# An antibody Fv against an SMI1/KNR4 family protein

The target is an SMI1/KNR4 family protein from Streptomycetaceae.

Target sequence: MSMGLPGWIGDVLDARRREFVESPDDEGIFGPPILRAGATEEDITRLRARFSQPLKEHYVEFLRHSDGMENFALGRPVYGSRDWLSGRAEEESEEFLQVLKNILRLDVGIPDGAEIIPISMEEDRTSGVFMIPPGDRRGRIFWLSHGDLCFYSDLRQLFRWAVSYDPSEINWTP

Starting Fv, each chain numbered sequentially: VH: QVQLQQSGAELMKPGASVKISCKATGYDFIRRIHAWVKQRPGHGLEWIGEIWVQFGYTNYNEKFKGKATFTADTSSNTAYMQLSSLTSEDSAVYYCARNSDTSPSLLYWGQGTTLTVSS VL: DIQMTQTTSSLSASLGDRVTISCRASQDIRYVLNWYQQKPDGTVKLLIYYATRLQSGVPSRFSGSGSGTDYSLTISNLEQEDIATYFCQQSYSLKSTFGGGTKLEIK

This is the structural model for those sequences.
Amino acid sequence: MSMGLPGWIGDVLDARRREFVESPDDEGIFGPPILRAGATEEDITRLRARFSQPLKEHYVEFLRHSDGMENFALGRPVYGSRDWLSGRAEEESEEFLQVLKNILRLDVGIPDGAEIIPISMEEDRTSGVFMIPPGDRRGRIFWLSHGDLCFYSDLRQLFRWAVSYDPSEINWTP
Amino acid sequence: QVQLQQSGAELMKPGASVKISCKATGYDFIRRIHAWVKQRPGHGLEWIGEIWVQFGYTNYNEKFKGKATFTADTSSNTAYMQLSSLTSEDSAVYYCARNSDTSPSLLYWGQGTTLTVSS
Amino acid sequence: DIQMTQTTSSLSASLGDRVTISCRASQDIRYVLNWYQQKPDGTVKLLIYYATRLQSGVPSRFSGSGSGTDYSLTISNLEQEDIATYFCQQSYSLKSTFGGGTKLEIK
């Protein structure tokens, strides 16, 4: 089963499978929790070239195992290379990025004009996960969730949270 | 226990301003979104807007821009809505509500504040 | 703005009935739809979020369904305490909107 699949990825898949069994999706809204085919090295190269900042190591590792994922947590996707190449990621994040612009003007530890890469974005107005350039002492991954801002030094911390939604899995580093 | 306690009923004259308060207890007030909702007698619920307290970010229904102003006092864990240039159309019950931890839904509601605007 | 329509403003049913309340969005809101119950005394409670997910503490006789533009709230085995007005709300857009409400009465 899942040979070669890192535990931090497999644990999320297992948790979503348990939810799917316990709360059947009779309307087909979220779909079964399955991984996509991994991104090719060419896809990853194109994705890197799209952005001015280097991609986080564990995000790239995830993409090699699954080029994004639907129904990652609470109906949220994690974007893959094909979501960026198709324009989906830009389209789904556009409105919320305007909210972020206003929040960033309030000096919450993210430099003005910083390149912000959506990694996970629900179409609702209150949640998104983003990558920012190196040099921020608070970590390169931030999650703005329902009015609360959290930073992660490691994408795997987000994945651990996604397993059980336990807020104690969140690592806040000012 | 999460609780939102709103200020009492208000009787106002046209042209005046009023400030309705919503005191939060039982959670970290700063880390949440607080919405304001209007309900006129015999009408449904109408979303006025919200404040993201940590950031001071406000998002208003276009209908209420210039009418409603949201603020928050983090020292007293209290959200405020000010309504200006009151008219009879502003007579309603006003609710404050706090968002869910896991969805963009309004999980906790205040008891409502009745505003009557009469000449 | 996204308009939310509940075409039935008032509904009468008997205890034990299965009742369905409809809500339609003016555009695709991709399951970001909430249902609320407002009791006659004005108390408002969240019932359903993300179209189908039951809020903790809400009786299992409540269920939500739908996607895209068409959504429903179903109450199986109607009880006296279910006398209330039911509102849908989309939170897909940053500017949220409520439906007009459906008042449920017991015959």

All structures here are computed, and every statement about binding is a prediction drawn from them, not a measurement.

## Light CDR3 and heavy CDR2

The first design changes light Tyr92, which rests against target Glu123, to Lys. The variant is predicted to engage the target more strongly than the starting Fv and becomes the reference, the best design so far, on which further substitutions are made. Lys92 forms a salt bridge with Glu123 and hydrogen-bonds to its backbone, so a positive charge probably suits this acidic loop.

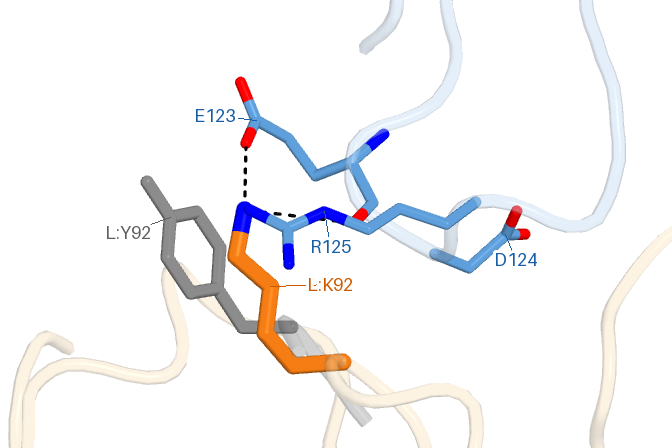
Light Tyr92 to Lys beside target Glu123, Asp124 and Arg125, with the old side chain gray, the new one orange and target residues blue. Dashes in these pictures mark polar contacts in a single prediction; a bond that most other predictions lack is treated as absent in the text.

Next come heavy Trp52 to Met and heavy Phe55 to Ile. Both rings contact target Ile103 and Leu144 in a largely hydrophobic patch. With these substitutions, predicted affinity falls. Met52 finds no steady contact, and Ile55 touches target Ile103, Leu106 and Val108 but loses Leu144 and Leu149. The smaller side chains probably cover the patch poorly.

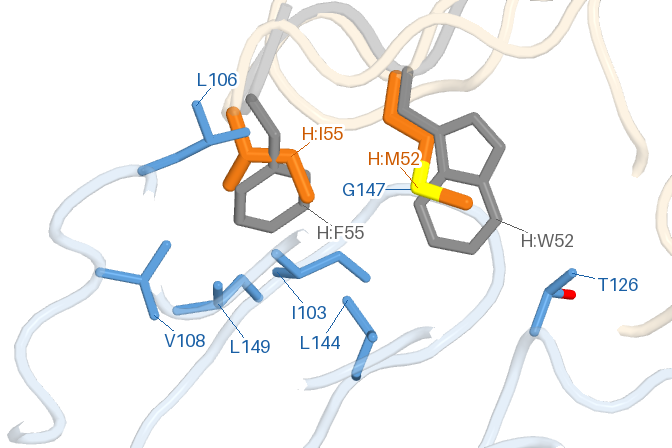
Heavy Trp52 to Met and Phe55 to Ile near target Ile103, Leu144 and Leu149.

Heavy Tyr57, lying against target Asn102 and Ile103, becomes Trp, while heavy Ser103, whose backbone hydrogen-bonds to target His146, becomes Asp. Modelled binding stays about level, and the reference stands. Trp57 shifts to target Val99, and Asp103 keeps the hydrogen bond, which needs no particular side-chain atom.

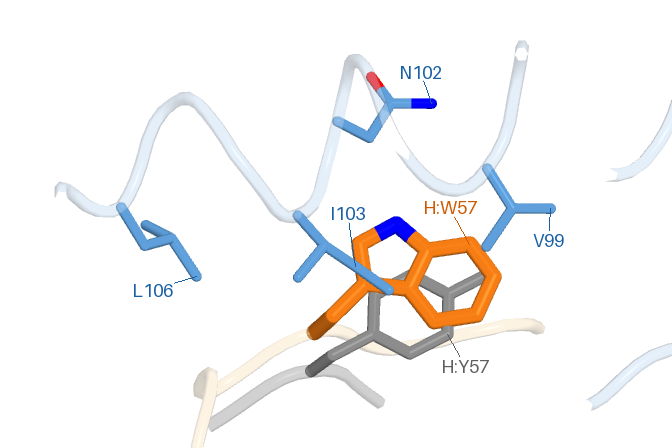
Heavy Tyr57 to Trp near target Val99, Asn102 and Ile103.

## Around the target's Glu123 and Leu149

Heavy Gln54, which grazes target Gly147 to Leu149, becomes Asn, and light Val32, which sits against target Glu123 and Asp124, becomes Lys. For predicted binding, the pair is severely detrimental. Lys32 touches both acids without forming a salt bridge, and hydrogen bonds from heavy Ser103 and light Tyr31 disappear. Lysine may be too long here, though Asn54 could also contribute.

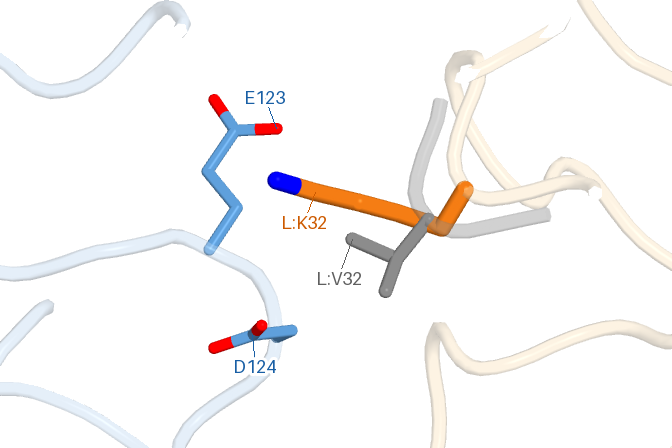
Light Val32 to Lys beside target Glu123 and Asp124.

The lightly engaged heavy Gln54 now becomes Leu, and light Lys92, paired with target Glu123, becomes Arg. The model flags an affinity gain, and this design becomes the reference. Arg92 keeps the salt bridge and backbone bond and adds close contact with Glu123, despite the nearby positive charge of target Arg125. Leu54 remains peripheral, while heavy Phe55 gains target Gly147. Either substitution could be responsible.

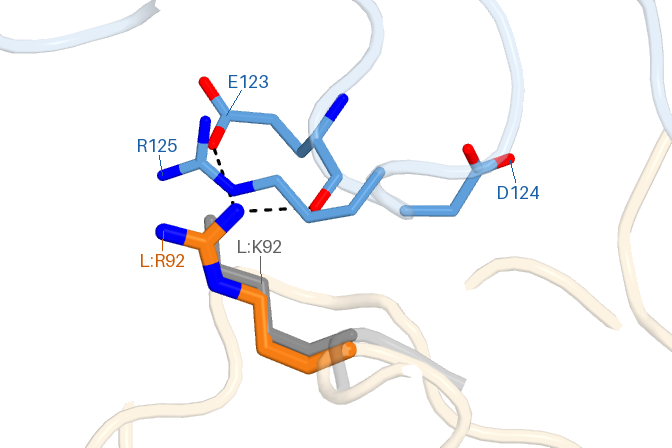
Light Lys92 to Arg beside target Glu123 and Arg125.

Heavy Phe55, spanning target Ile103, Leu104, Leu144, Gly147 and Leu149, becomes Val. Light Arg30, salt-bridged to target Glu123, becomes Tyr. The modelled complex appears less stable than the reference. Like Ile before it, Val55 misses Leu144 and Leu149, and Tyr30 touches Glu123 without pairing charges. Both losses plausibly matter.

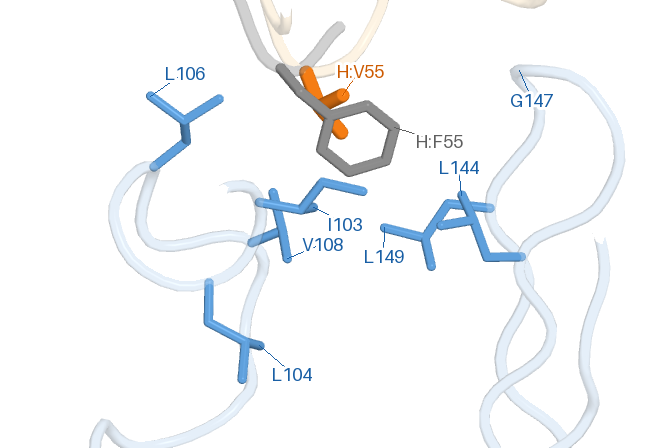
Heavy Phe55 to Val near target Ile103, Leu144 and Leu149.

Light Arg92, the partner of target Glu123, and light Leu94, which contacts target Val99, both become Asp. This variant is expected to engage the target less strongly than the reference. Asp92 gains a backbone hydrogen bond to target Arg125 but sits near Glu123, and Asp94 has no lasting contact. Repulsion and lost hydrophobic contact are the likely costs.

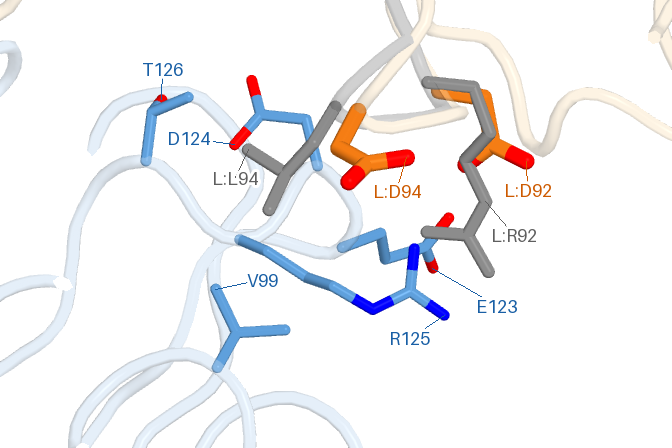
Light Arg92 to Asp and Leu94 to Asp near target Val99, Glu123 and Arg125.

## The CDR1 loops and their neighbors

Heavy Arg31, which salt-bridges to target Asp148 and touches Trp172, becomes Tyr. Heavy Asp101, just brushing target Ser145 and His146, becomes Leu. Predicted affinity falls steeply. The model cannot place this binder reliably, so its contacts are unknown. Losing the salt bridge is a plausible but unproven cause.

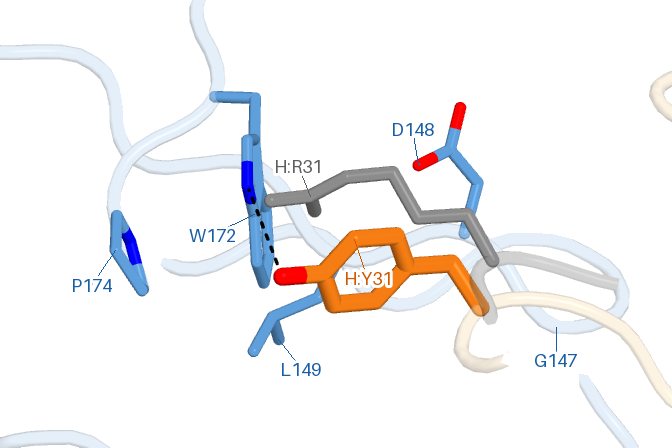
Heavy Arg31 to Tyr near target Asp148 and Trp172.

Heavy Phe55, on the hydrophobic patch, becomes Tyr, and light Tyr31, against target Ile29, Phe30 and Glu123, becomes Val. Computed binding goes down sharply. Tyr55 keeps much of the original contact, whereas Val31 retains only Ile29. The missing light-chain ring may be the cost, as may a hydroxyl among nonpolar residues.

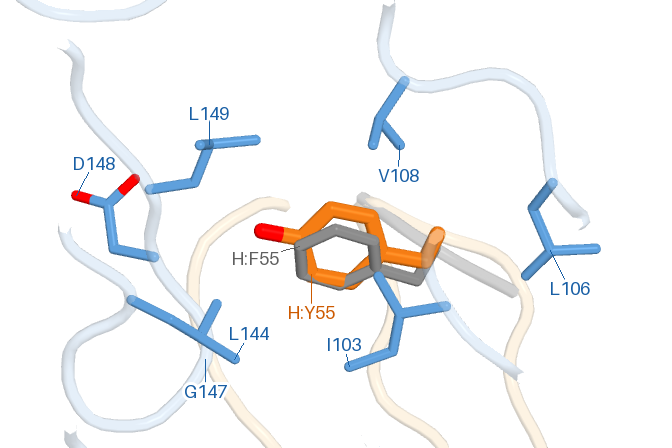
Heavy Phe55 to Tyr near target Ile103, Leu144 and Leu149.

Heavy Arg32, at the fringe of target His146 to Asp148, becomes Lys, and heavy Pro104, against target Asp124, becomes Ala. The pair is predicted to be beneficial and is carried into the reference. Lys32 stays marginal, while Ala104 keeps its contact and adds a backbone hydrogen bond to Asp124. Proline lacks the backbone NH to donate one, which offers a likely explanation, although the substitution is not tested alone.

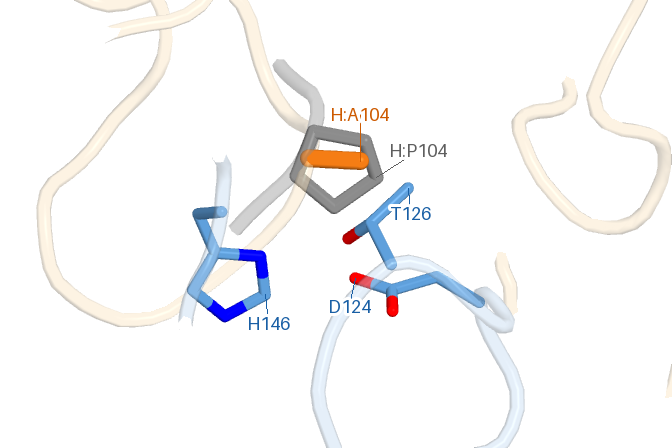
Heavy Pro104 to Ala near target Asp124, Thr126 and His146.

## The CDR2 loops and heavy CDR3

Heavy Trp52, against target Ile103, Thr126 and Leu144, becomes Phe. Light Tyr50, which touches target Leu74 and hydrogen-bonds to Glu122 and Asp124, becomes His. The prediction flags a large affinity loss. Phe52 only skims target Gly147, and heavy Ile33 loses target His146 and Gly147, while His50 keeps the Asp124 bond. The smaller ring at heavy 52 may fail to seat the binder.

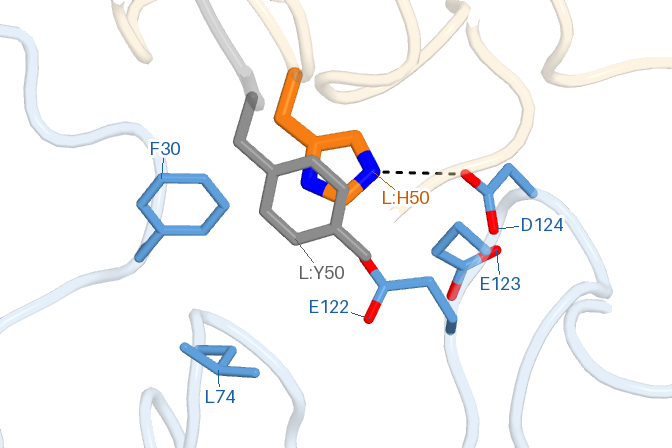
Light Tyr50 to His near target Leu74, Glu122 and Asp124.

Heavy Ser103, bonded through its backbone to target His146, becomes Thr, and light Val32, against target Glu123 and Asp124, becomes Asn. The predicted complex appears less stable than the reference. Both new residues make only faint contact, and the His146 bond disappears, as does light Tyr50's bond to Asp124. Both sites may be sensitive to side-chain shape.

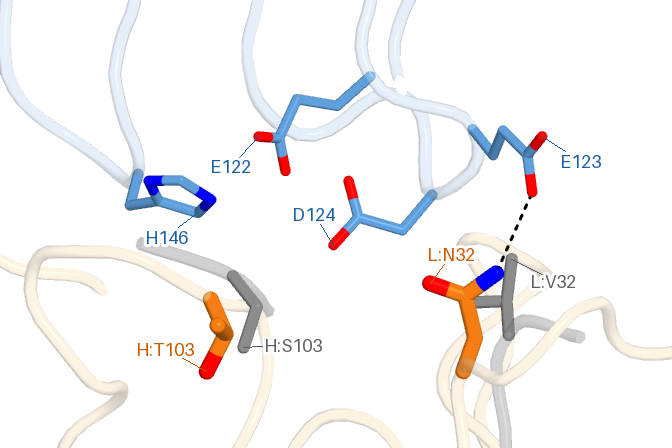
Heavy Ser103 to Thr and light Val32 to Asn near target Glu123, Asp124 and His146.

Light Tyr50, with its bonds to target Glu122 and Asp124, is changed alone to Glu. The variant is predicted to engage about as strongly as the reference and is not kept. A new salt bridge to target Arg76 probably offsets repulsion from those acids. This tolerance suggests that Phe52 contributes more than His50 to the earlier loss.

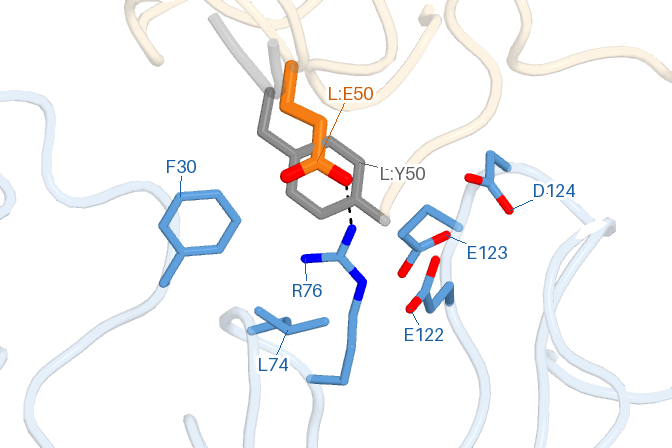
Light Tyr50 to Glu among target Arg76, Glu122 and Asp124.

Heavy Ser100, hardly in contact with target His146, becomes Asn. Predicted affinity roughly holds, and the reference is unchanged. Asn100 is equally remote, so the position probably contributes little.

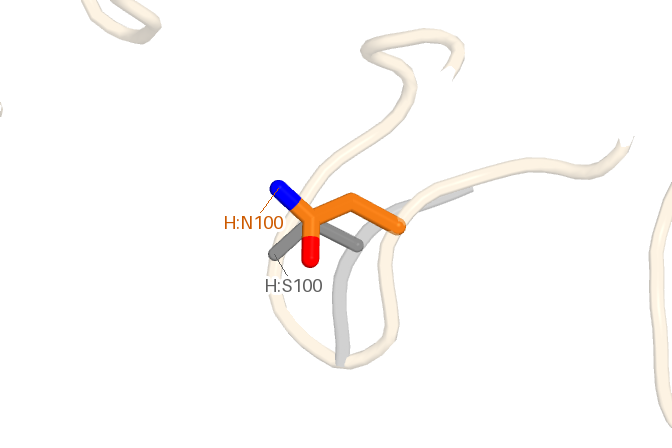
Heavy Ser100 to Asn, with no target residue close enough to draw.

Heavy Trp52, on the hydrophobic patch, becomes Gly, and light Arg92, paired with target Glu123, becomes Glu. Modelled binding drops far below the reference. No dependable binding arrangement emerges, but removing the ring and reversing the charge both echo earlier losses.

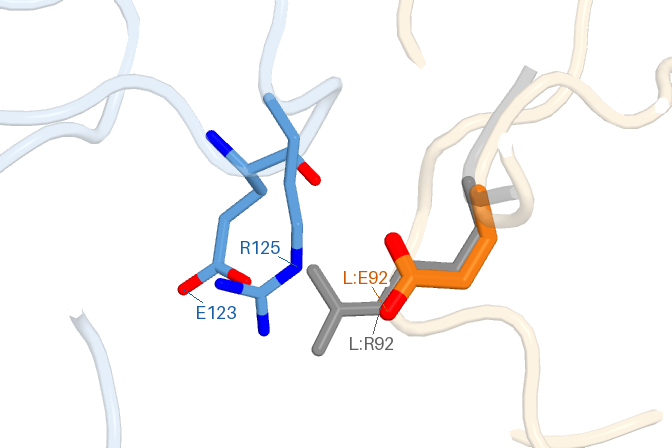
Light Arg92 to Glu near target Glu123 and Arg125, laid onto the earlier design's pose.

Heavy Tyr57, touching target Ile103, becomes Leu. The substitution is about neutral for predicted binding and is not kept. Leu57 contacts target Asn102 instead. With Trp also tolerated, this position seems undemanding.

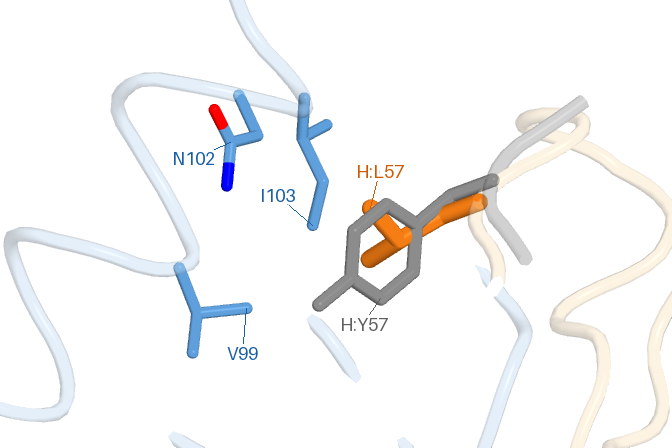
Heavy Tyr57 to Leu near target Asn102 and Ile103.

Heavy Asn99, hydrogen-bonded to the backbone of target His146, becomes Asp, and heavy Asp101, at the edge of target Ser145 and His146, becomes Tyr. The model flags an affinity loss. Asp99 bonds to the His146 side chain instead, while Tyr101 bonds to target Asp148 and touches Ile170. These contacts do not clearly explain the decline.

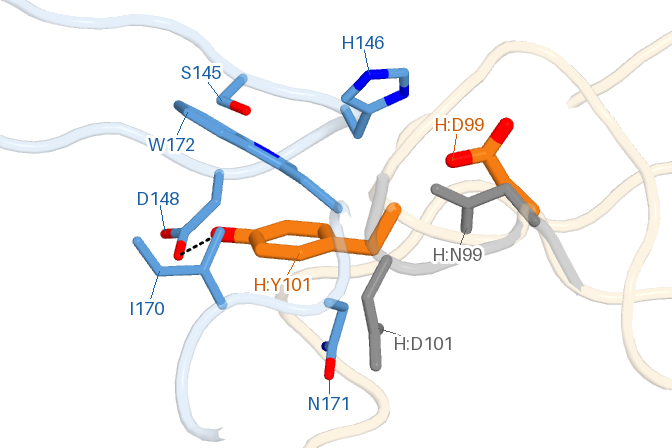
Heavy Asn99 to Asp and Asp101 to Tyr near target His146, Asp148 and Ile170, with the old binder laid onto the new pose.

## What the target wants

The best design carries light Tyr92 to Arg and heavy Arg32 to Lys, Gln54 to Leu and Pro104 to Ala. It is predicted to bind far better than the starting Fv, with a confidently modelled interface.

Final sequence: VH: QVQLQQSGAELMKPGASVKISCKATGYDFIRKIHAWVKQRPGHGLEWIGEIWVLFGYTNYNEKFKGKATFTADTSSNTAYMQLSSLTSEDSAVYYCARNSDTSASLLYWGQGTTLTVSS VL: DIQMTQTTSSLSASLGDRVTISCRASQDIRYVLNWYQQKPDGTVKLLIYYATRLQSGVPSRFSGSGSGTDYSLTISNLEQEDIATYFCQQSRSLKSTFGGGTKLEIK

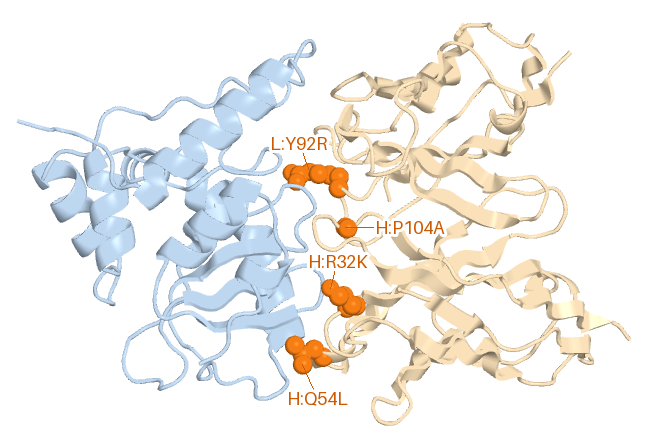
The final complex, with the target pale blue, the binder pale orange and side chains that differ from the start as orange spheres.

The predictions favor heavy Trp52 and Phe55 over the hydrophobic patch around target Ile103 and Leu144. They favor positive charges facing the target's acids: Lys or Arg at light 92 for Glu123, and probably heavy Arg31 for Asp148. Heavy Asn99, Ser103 and Ala104 supply hydrogen bonds to target His146 and Asp124, while light Tyr31, Val32 and Leu94 add close packing. Heavy 57, heavy 100 and light 50 allow some variation.

Most of this evidence comes from paired substitutions, so individual contributions remain uncertain. With that caution, the predictions argue against smaller side chains at heavy 52 or 55, an acid at light 92, and long or polar replacements for light Val32.